# Reading a minibinder interface, replacement by replacement

The starting design is an 83-residue minibinder that lays two helices against its target, a DNA polymerase III delta N-terminal domain-containing protein from Candidatus Woesebacteria. Every structure and every effect on binding described here is computed, not measured.

Target sequence: MHAFLFVGQNPEGTDEAIQTQIKKLGVAVMEFPLQKIEQVRSLDSFANLKLTKPTAIVVKDIDTATVSAQNAFLKNLEEPQENLYYLLTCRSKKAVLPTILSRCQTIEVKGSGFSDSKKILEFIKMPPEEKLAILDKIRNRDEAVAFSESFILSCHDLLHKTRDKHSLLAKYLKAGGLTLTRLKANGNVSLQLTNLVVNLS

Starting design: GAEETQARIERLFEKTERIINKEEDKKDAEFARAVEEIVADKSLSDDEKAERIMEKFKELEQEFEEFVDEAMKKYRRQLAKIM

The predicted pose of the binder on its target:
Amino acid sequence: MHAFLFVGQNPEGTDEAIQTQIKKLGVAVMEFPLQKIEQVRSLDSFANLKLTKPTAIVVKDIDTATVSAQNAFLKNLEEPQENLYYLLTCRSKKAVLPTILSRCQTIEVKGSGFSDSKKILEFIKMPPEEKLAILDKIRNRDEAVAFSESFILSCHDLLHKTRDKHSLLAKYLKAGGLTLTRLKANGNVSLQLTNLVVNLS
Amino acid sequence: GAEETQARIERLFEKTERIINKEEDKKDAEFARAVEEIVADKSLSDDEKAERIMEKFKELEQEFEEFVDEAMKKYRRQLAKIM
Repeated sequence: MHAFLFVGQNPEGTDEAIQTQIKKLGVAVMEFPLQKIEQVRSLDSFANLKLTKPTAIVVKDIDTATVSAQNAFLKNLEEPQENLYYLLTCRSKKAVLPTILSRCQTIEVKGSGFSDSKKILEFIKMPPEEKLAILDKIRNRDEAVAFSESFILSCHDLLHKTRDKHSLLAKYLKAGGLTLTRLKANGNVSLQLTNLVVNLS
Repeated sequence: GAEETQARIERLFEKTERIINKEEDKKDAEFARAVEEIVADKSLSDDEKAERIMEKFKELEQEFEEFVDEAMKKYRRQLAKIM
């Protein structure tokens, strides 16, 4: 089997699963972005090289790629060369084309997809400069998406537990939802997370 | 007023987003051209081509990250003046 899809809500878990698979296969690694169709051409050119060393192409968060990018990528999974492997991740199979799913061995990665609402409550109470210091540590898209999802879930939990501040929590839910949407649409991680703090202020 | 401040914040965000997106598109195009040049280089074995592509990606990724870091410093300074 030359193509693997790691499905998990926790990016640390999927990253560990990828690293385990890399060691098991004994491969060199090249990670390609695949958010937009324009990025497929460079991946295709690399995949057409006749490599003598076992090599894996890593594509993270393929569920955030446009439909056009996923369709253009699909041919790479049909007849991969002997020395080339594909290691893909997603958080949800729902946004992954069925034609990609059918060509991968799916590996479900255990890990909490649930937020730590206690940490989100602490985050909400912080002054903006402290919020930014925390969010500046989040550098990759899958972590940013996970944080945004945790933020939204925690705000929903708070709405169910309190009768106070519903308009504030609704504002927070709107801000979190916008941030999550923009991240999934390939928005810049640092800019989107900074804008989240602005929208909470 | 508060509406004018929010409008300035939104315009600043949109401007910053356009600048970052433009640079990302530029880096993607530079990478695509570099891949074409490396693949076409008959003096390199395919394994050497793969190594050069990996190096070029890392180089351009670092340049983009540095660009974004500077853009975000400017954004935050300008945001502080508005707020």

The binder spans two patches. Its F13, T16, E17, I20, M72 and Y75 gather around target L191, while its A50, I53, M54 and F57 cover the area of target M30 and F46. Beside this second patch, binder D46, D47 and K49 meet the target loop from L49 to T52.

Each candidate is made from the running best, initially the starting design, and compared with it. All replacements are in the binder.

## 1. D28H and E51H

Binder D28 only grazes target Q39, and E51 has no lasting contact, so what follows when both become histidine? The pair is computed to be unfavorable. No reliable pose emerges, and the sparse original contacts do not explain the setback.

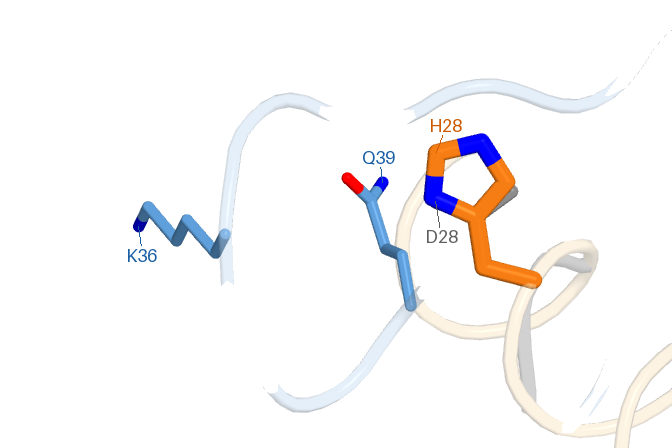
D28H is shown near target K36 and Q39, with the old side chain gray, the new one orange and target residues blue. Here and below, any dashes link polar atoms that lie close in one sampled model; the text goes by what most predictions agree on, which may be fewer bonds.

## 2. D47E and M54F

In the second helix, D47 hydrogen-bonds to the backbone and side chain of target T52, while M54 rests against target M30 and F46. How do the larger side chains of D47E and M54F fare? They are computed to be strongly unfavorable, leaving the binder's placement uncertain. Glutamate may overshoot the hydrogen bonds, or a rigid ring may fit less well than flexible methionine.

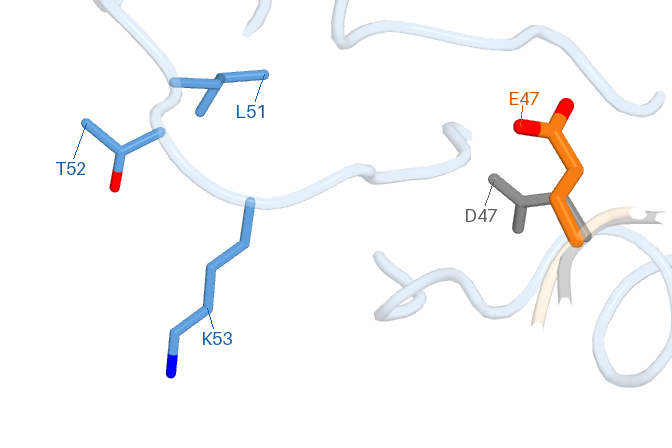
D47E is shown with target L51, T52 and K53.

## 3. T5I and E55Q

Do T5I and E55Q, one in each helix, matter when neither original residue keeps contact with the target? Their effect is computed to be about neutral, and they are not kept. The new residues find no steady partners either, which probably explains the result.

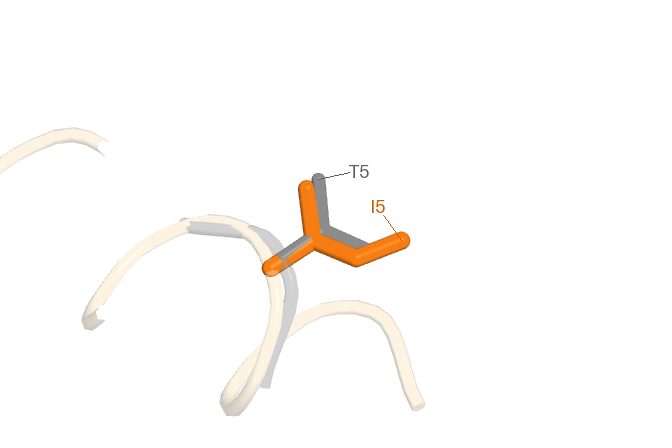
T5I is shown with no target residue close enough to draw.

## 4. D47E and R76N

Binder R76 forms a salt bridge with target D136, hydrogen-bonds to target T194 and touches target L132. What if R76N accompanies D47E, at the position that holds target T52? This candidate is computed to be unfavorable and has no dependable pose. Asparagine cannot keep the salt bridge, but the lengthened residue 47 could equally be responsible.

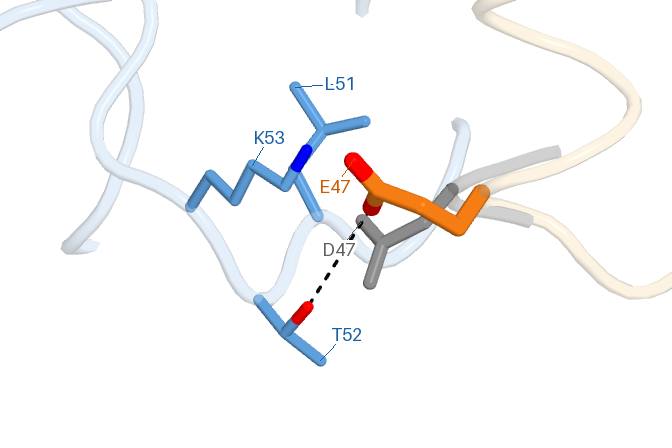
D47E appears beside target L51, T52 and K53.

## 5. D46F and R76I

Binder D46 lies against target L49 and K50, hydrogen-bonding to the latter's backbone. What happens when D46F and R76I put hydrophobic side chains here and opposite target D136? The result is computed to be strongly unfavorable, with no trustworthy pose. Neither new side chain can form hydrogen bonds, a plausible cost at these polar sites, though their shares cannot be separated.

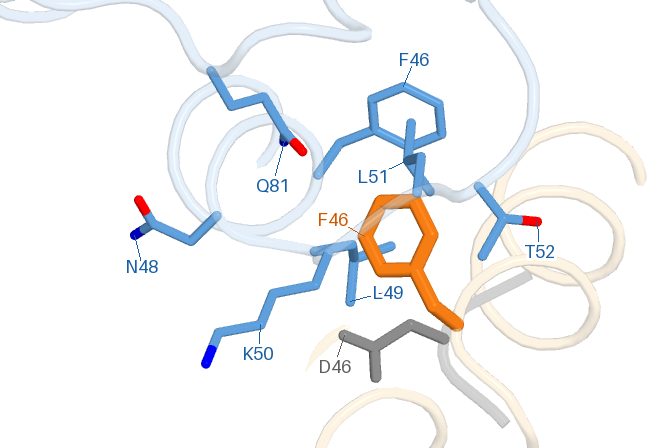
D46F, laid onto the earlier design's pose, is shown with target residues including L49, K50 and T52.

## 6. F57S and L79M

Along the second helix, F57 covers target M30 and P33, and L79 meets target V198. What do F57S and L79M change? The computed effect is roughly neutral, so the running best stands. Serine still touches target M30, and methionine keeps target V198, suggesting that the ring's contact with target P33 is dispensable here.

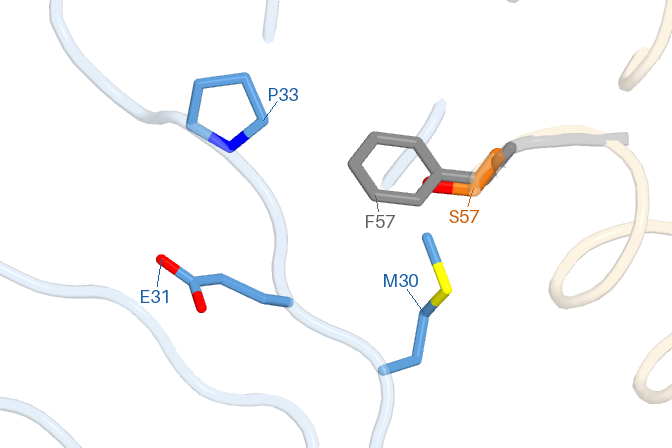
F57S is shown with target M30, E31 and P33.

## 7. D47Q and K49F

With D47 bonded to target T52 and K49 leaning on target L49, how does the loop receive D47Q and K49F? Together they are computed to be unfavorable, and the binder cannot be placed with confidence. Like glutamate, glutamine is longer than aspartate, hinting that position 47 needs a short reach, although it never changes alone.

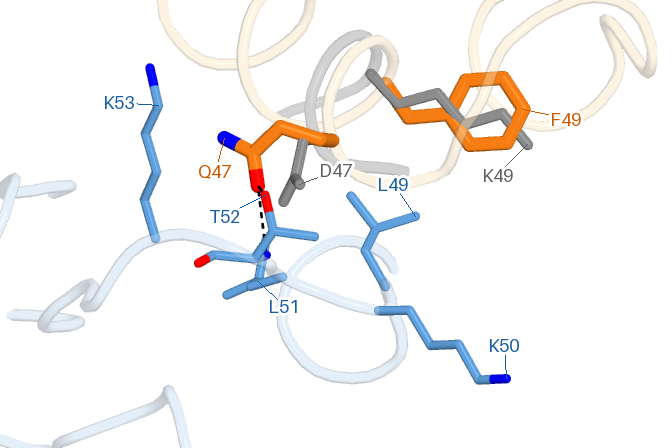
D47Q and K49F are shown along target L49 through K53.

## 8. D46E and Y75K

Binder D46 holds the backbone of target K50, while Y75 lies over target L191 and T194. What comes of D46E with Y75K? The combination is computed to be unfavorable and yields no clear pose. The longer acid may misplace a hydrogen bond, or lysine may cover the target leucine less well than a broad ring does.

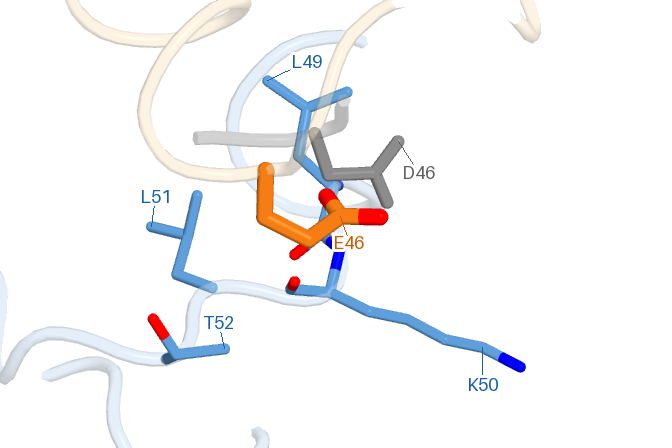
D46E, laid onto the earlier design's pose, is shown with target L49 through T52.

## 9. E36D and V68E

In the first helix, E36 just brushes target R41, as V68 in the second does target N188. Where do E36D and V68E lead? They are computed to be favorable, and both enter the running best.

Binder D36 now forms a salt bridge with target R41, and E68 hydrogen-bonds to target N188, which a valine side chain cannot do. These gains appear to outweigh two losses: the hydrogen bond from E17 to target Q192, and the contact between I20 and target L191.

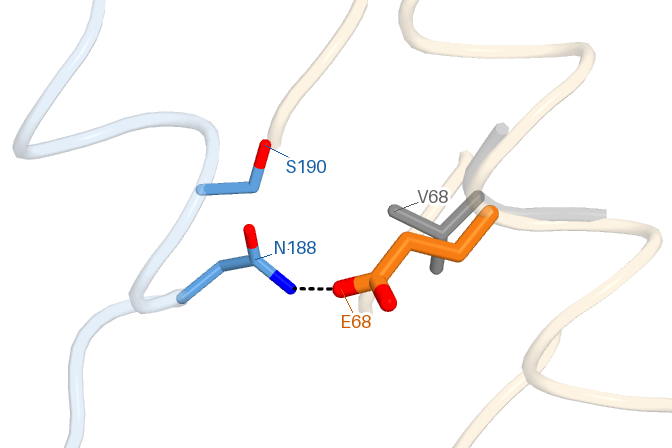
V68E is shown with target N188 and S190.

## 10. D36Q and F57V

What if D36Q neutralizes the partner of target R41, while F57V shrinks the residue on target M30 and P33? The change is computed to be unfavorable. Binder Q36 has no steady partner, and V57 keeps only target M30. Among other shifts, E17 regains its bond to target Q192, while D28 loses one it has by now formed with target Q39. Since shrinking F57 is tolerated in candidate 6, the missing salt bridge is the likelier cause.

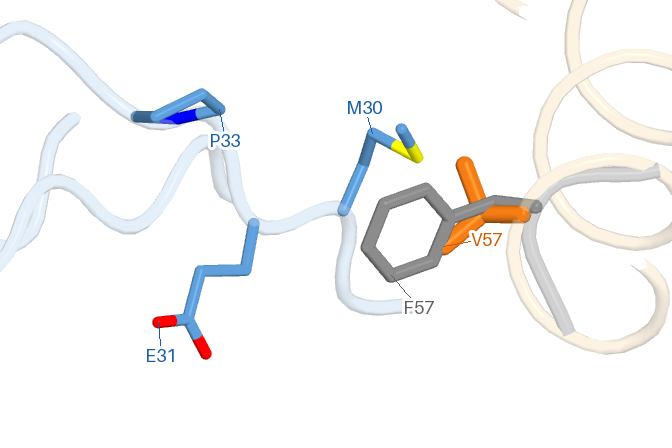
F57V is shown with target M30, E31 and P33.

## 11. D28S and K49W

Given that D28 hydrogen-bonds to target Q39 and K49 touches target L49, how do D28S and K49W perform? They are computed to be strongly unfavorable, with no reliable pose to inspect. Both positions lose a charge, and serine may be too short or tryptophan too bulky, but the cause remains open.

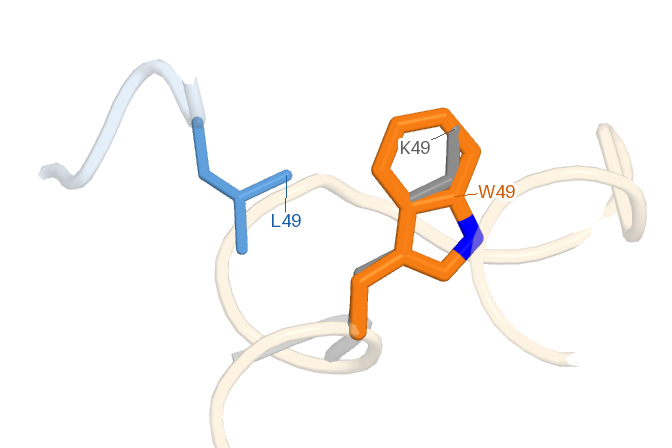
K49W is shown beside target L49.

## 12. M54K and E65F

Binder M54 sits on target M30 and F46, while E65, further along the same helix, has no steady partner. What do M54K and E65F bring? This pair is computed to be favorable and is carried forward.

Binder K54 gives up target F46 but keeps target M30 and hydrogen-bonds to the backbone of target V29. Lysine plausibly suits the spot by combining a nonpolar stem with a donor at its tip. Meanwhile, F65 skims target R139 and D28 gains a salt bridge with target K36, so neither replacement can claim sole credit.

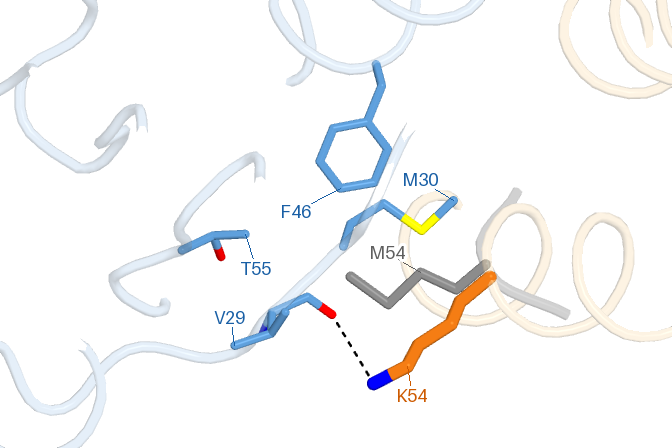
M54K is shown with target V29, M30, F46 and T55.

## 13. K54I and F65E

With K54 bonded to target V29 and F65 skimming target R139, what happens under K54I and the reversion F65E? The outcome is computed to be strongly unfavorable. Isoleucine touches target M30 and F46 without the backbone bond, and E65 again lacks a partner. Although V35 gains contact with target S42, D25 and D28 lose salt bridges to target K36, and D28 loses its bond to target Q39. Added packing apparently cannot make up for these polar links.

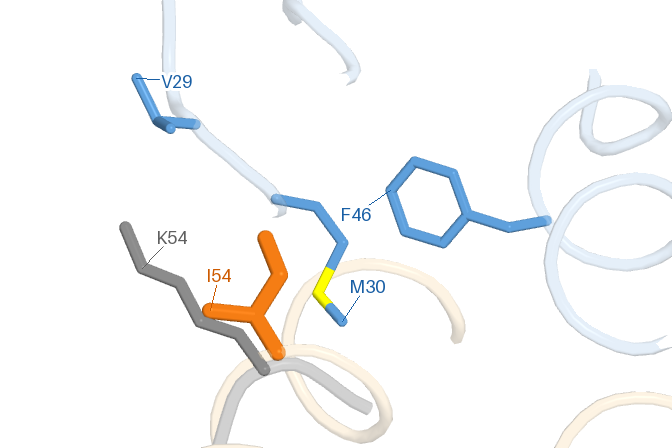
K54I is shown with target V29, M30 and F46.

## 14. I20L and D28E

In the first helix, I20 touches target N188, and D28 engages target K36 and Q39. What is the effect of I20L and D28E? The candidate is computed to be favorable and becomes the running best. Binder L20 reaches both target N188 and L191, while E28 preserves the salt bridge and hydrogen bond. Elsewhere, V35 settles against target S42 and E68 against target S190, suggesting a closer fit from similar chemistry in different shapes.

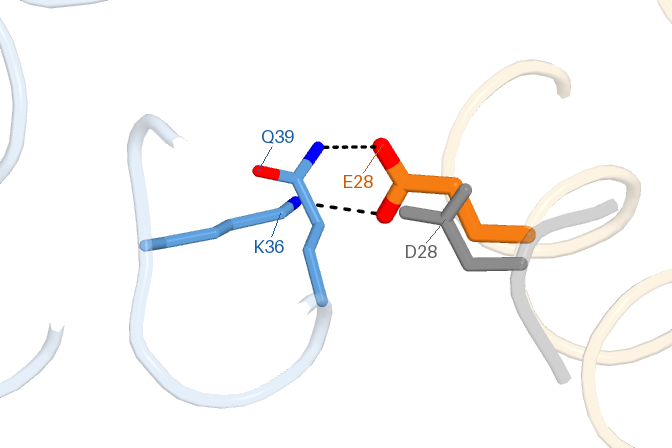
D28E is shown with target K36 and Q39.

## 15. F13W and R76Q

Binder F13 nestles against target R182, L191 and N195, and R76 still pairs with target D136. How do F13W and R76Q compare? They are computed to be about neutral and are not adopted. Tryptophan keeps the same partners, while glutamine loses the salt bridge and only brushes target L132 and T194. Either the arginine contributes little or the larger ring offsets its loss.

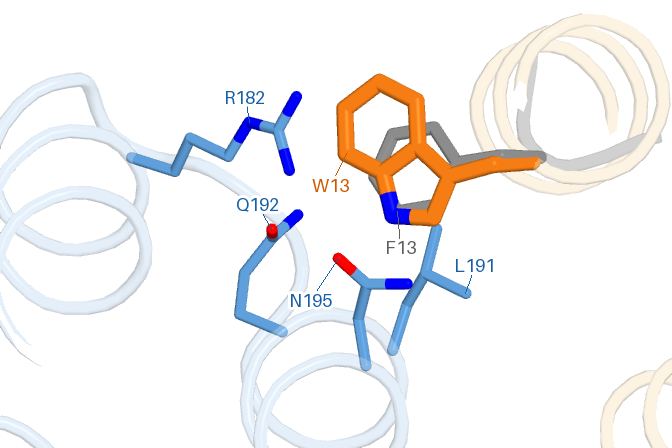
F13W is shown with target R182, L191, Q192 and N195.

## The final design and what the target wants

The overall best is candidate 14, carrying I20L, D28E, E36D, M54K, E65F and V68E. It is computed to be far more favorable than the start, with a confidently predicted interface in which binder F65, E68 and D69 also engage target R139.

Final design: GAEETQARIERLFEKTERILNKEEDKKEAEFARAVDEIVADKSLSDDEKAERIKEKFKELEQEFFEFEDEAMKKYRRQLAKIM

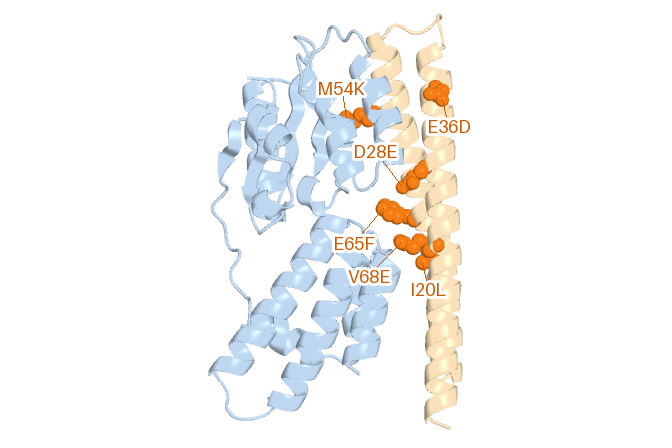
The final complex is shown with the target pale blue, the binder pale orange and side chains that differ from the start as orange spheres.

The predictions favor largely hydrophobic cover on two patches: binder F13, L20, M72 and Y75 around target L191, and binder F31, A50, I53 and F57 across target M30, F32 and F46. Around these, they favor acids at binder positions 25 and 28 for target K36, at 36 for target R41, and at 68 and 69 for target R139. At position 54, they favor a lysine that reaches the backbone of target V29.

They also favor keeping binder D46, D47 and K49 against the target loop. Larger side chains there, loss of the acid at 28 or 36, phenylalanine or isoleucine at 54, and lysine at 75 all appear in unfavorable candidates, whereas positions 57 and 76 seem to allow some variation. Because the replacements come in pairs, each single-position preference remains an inference.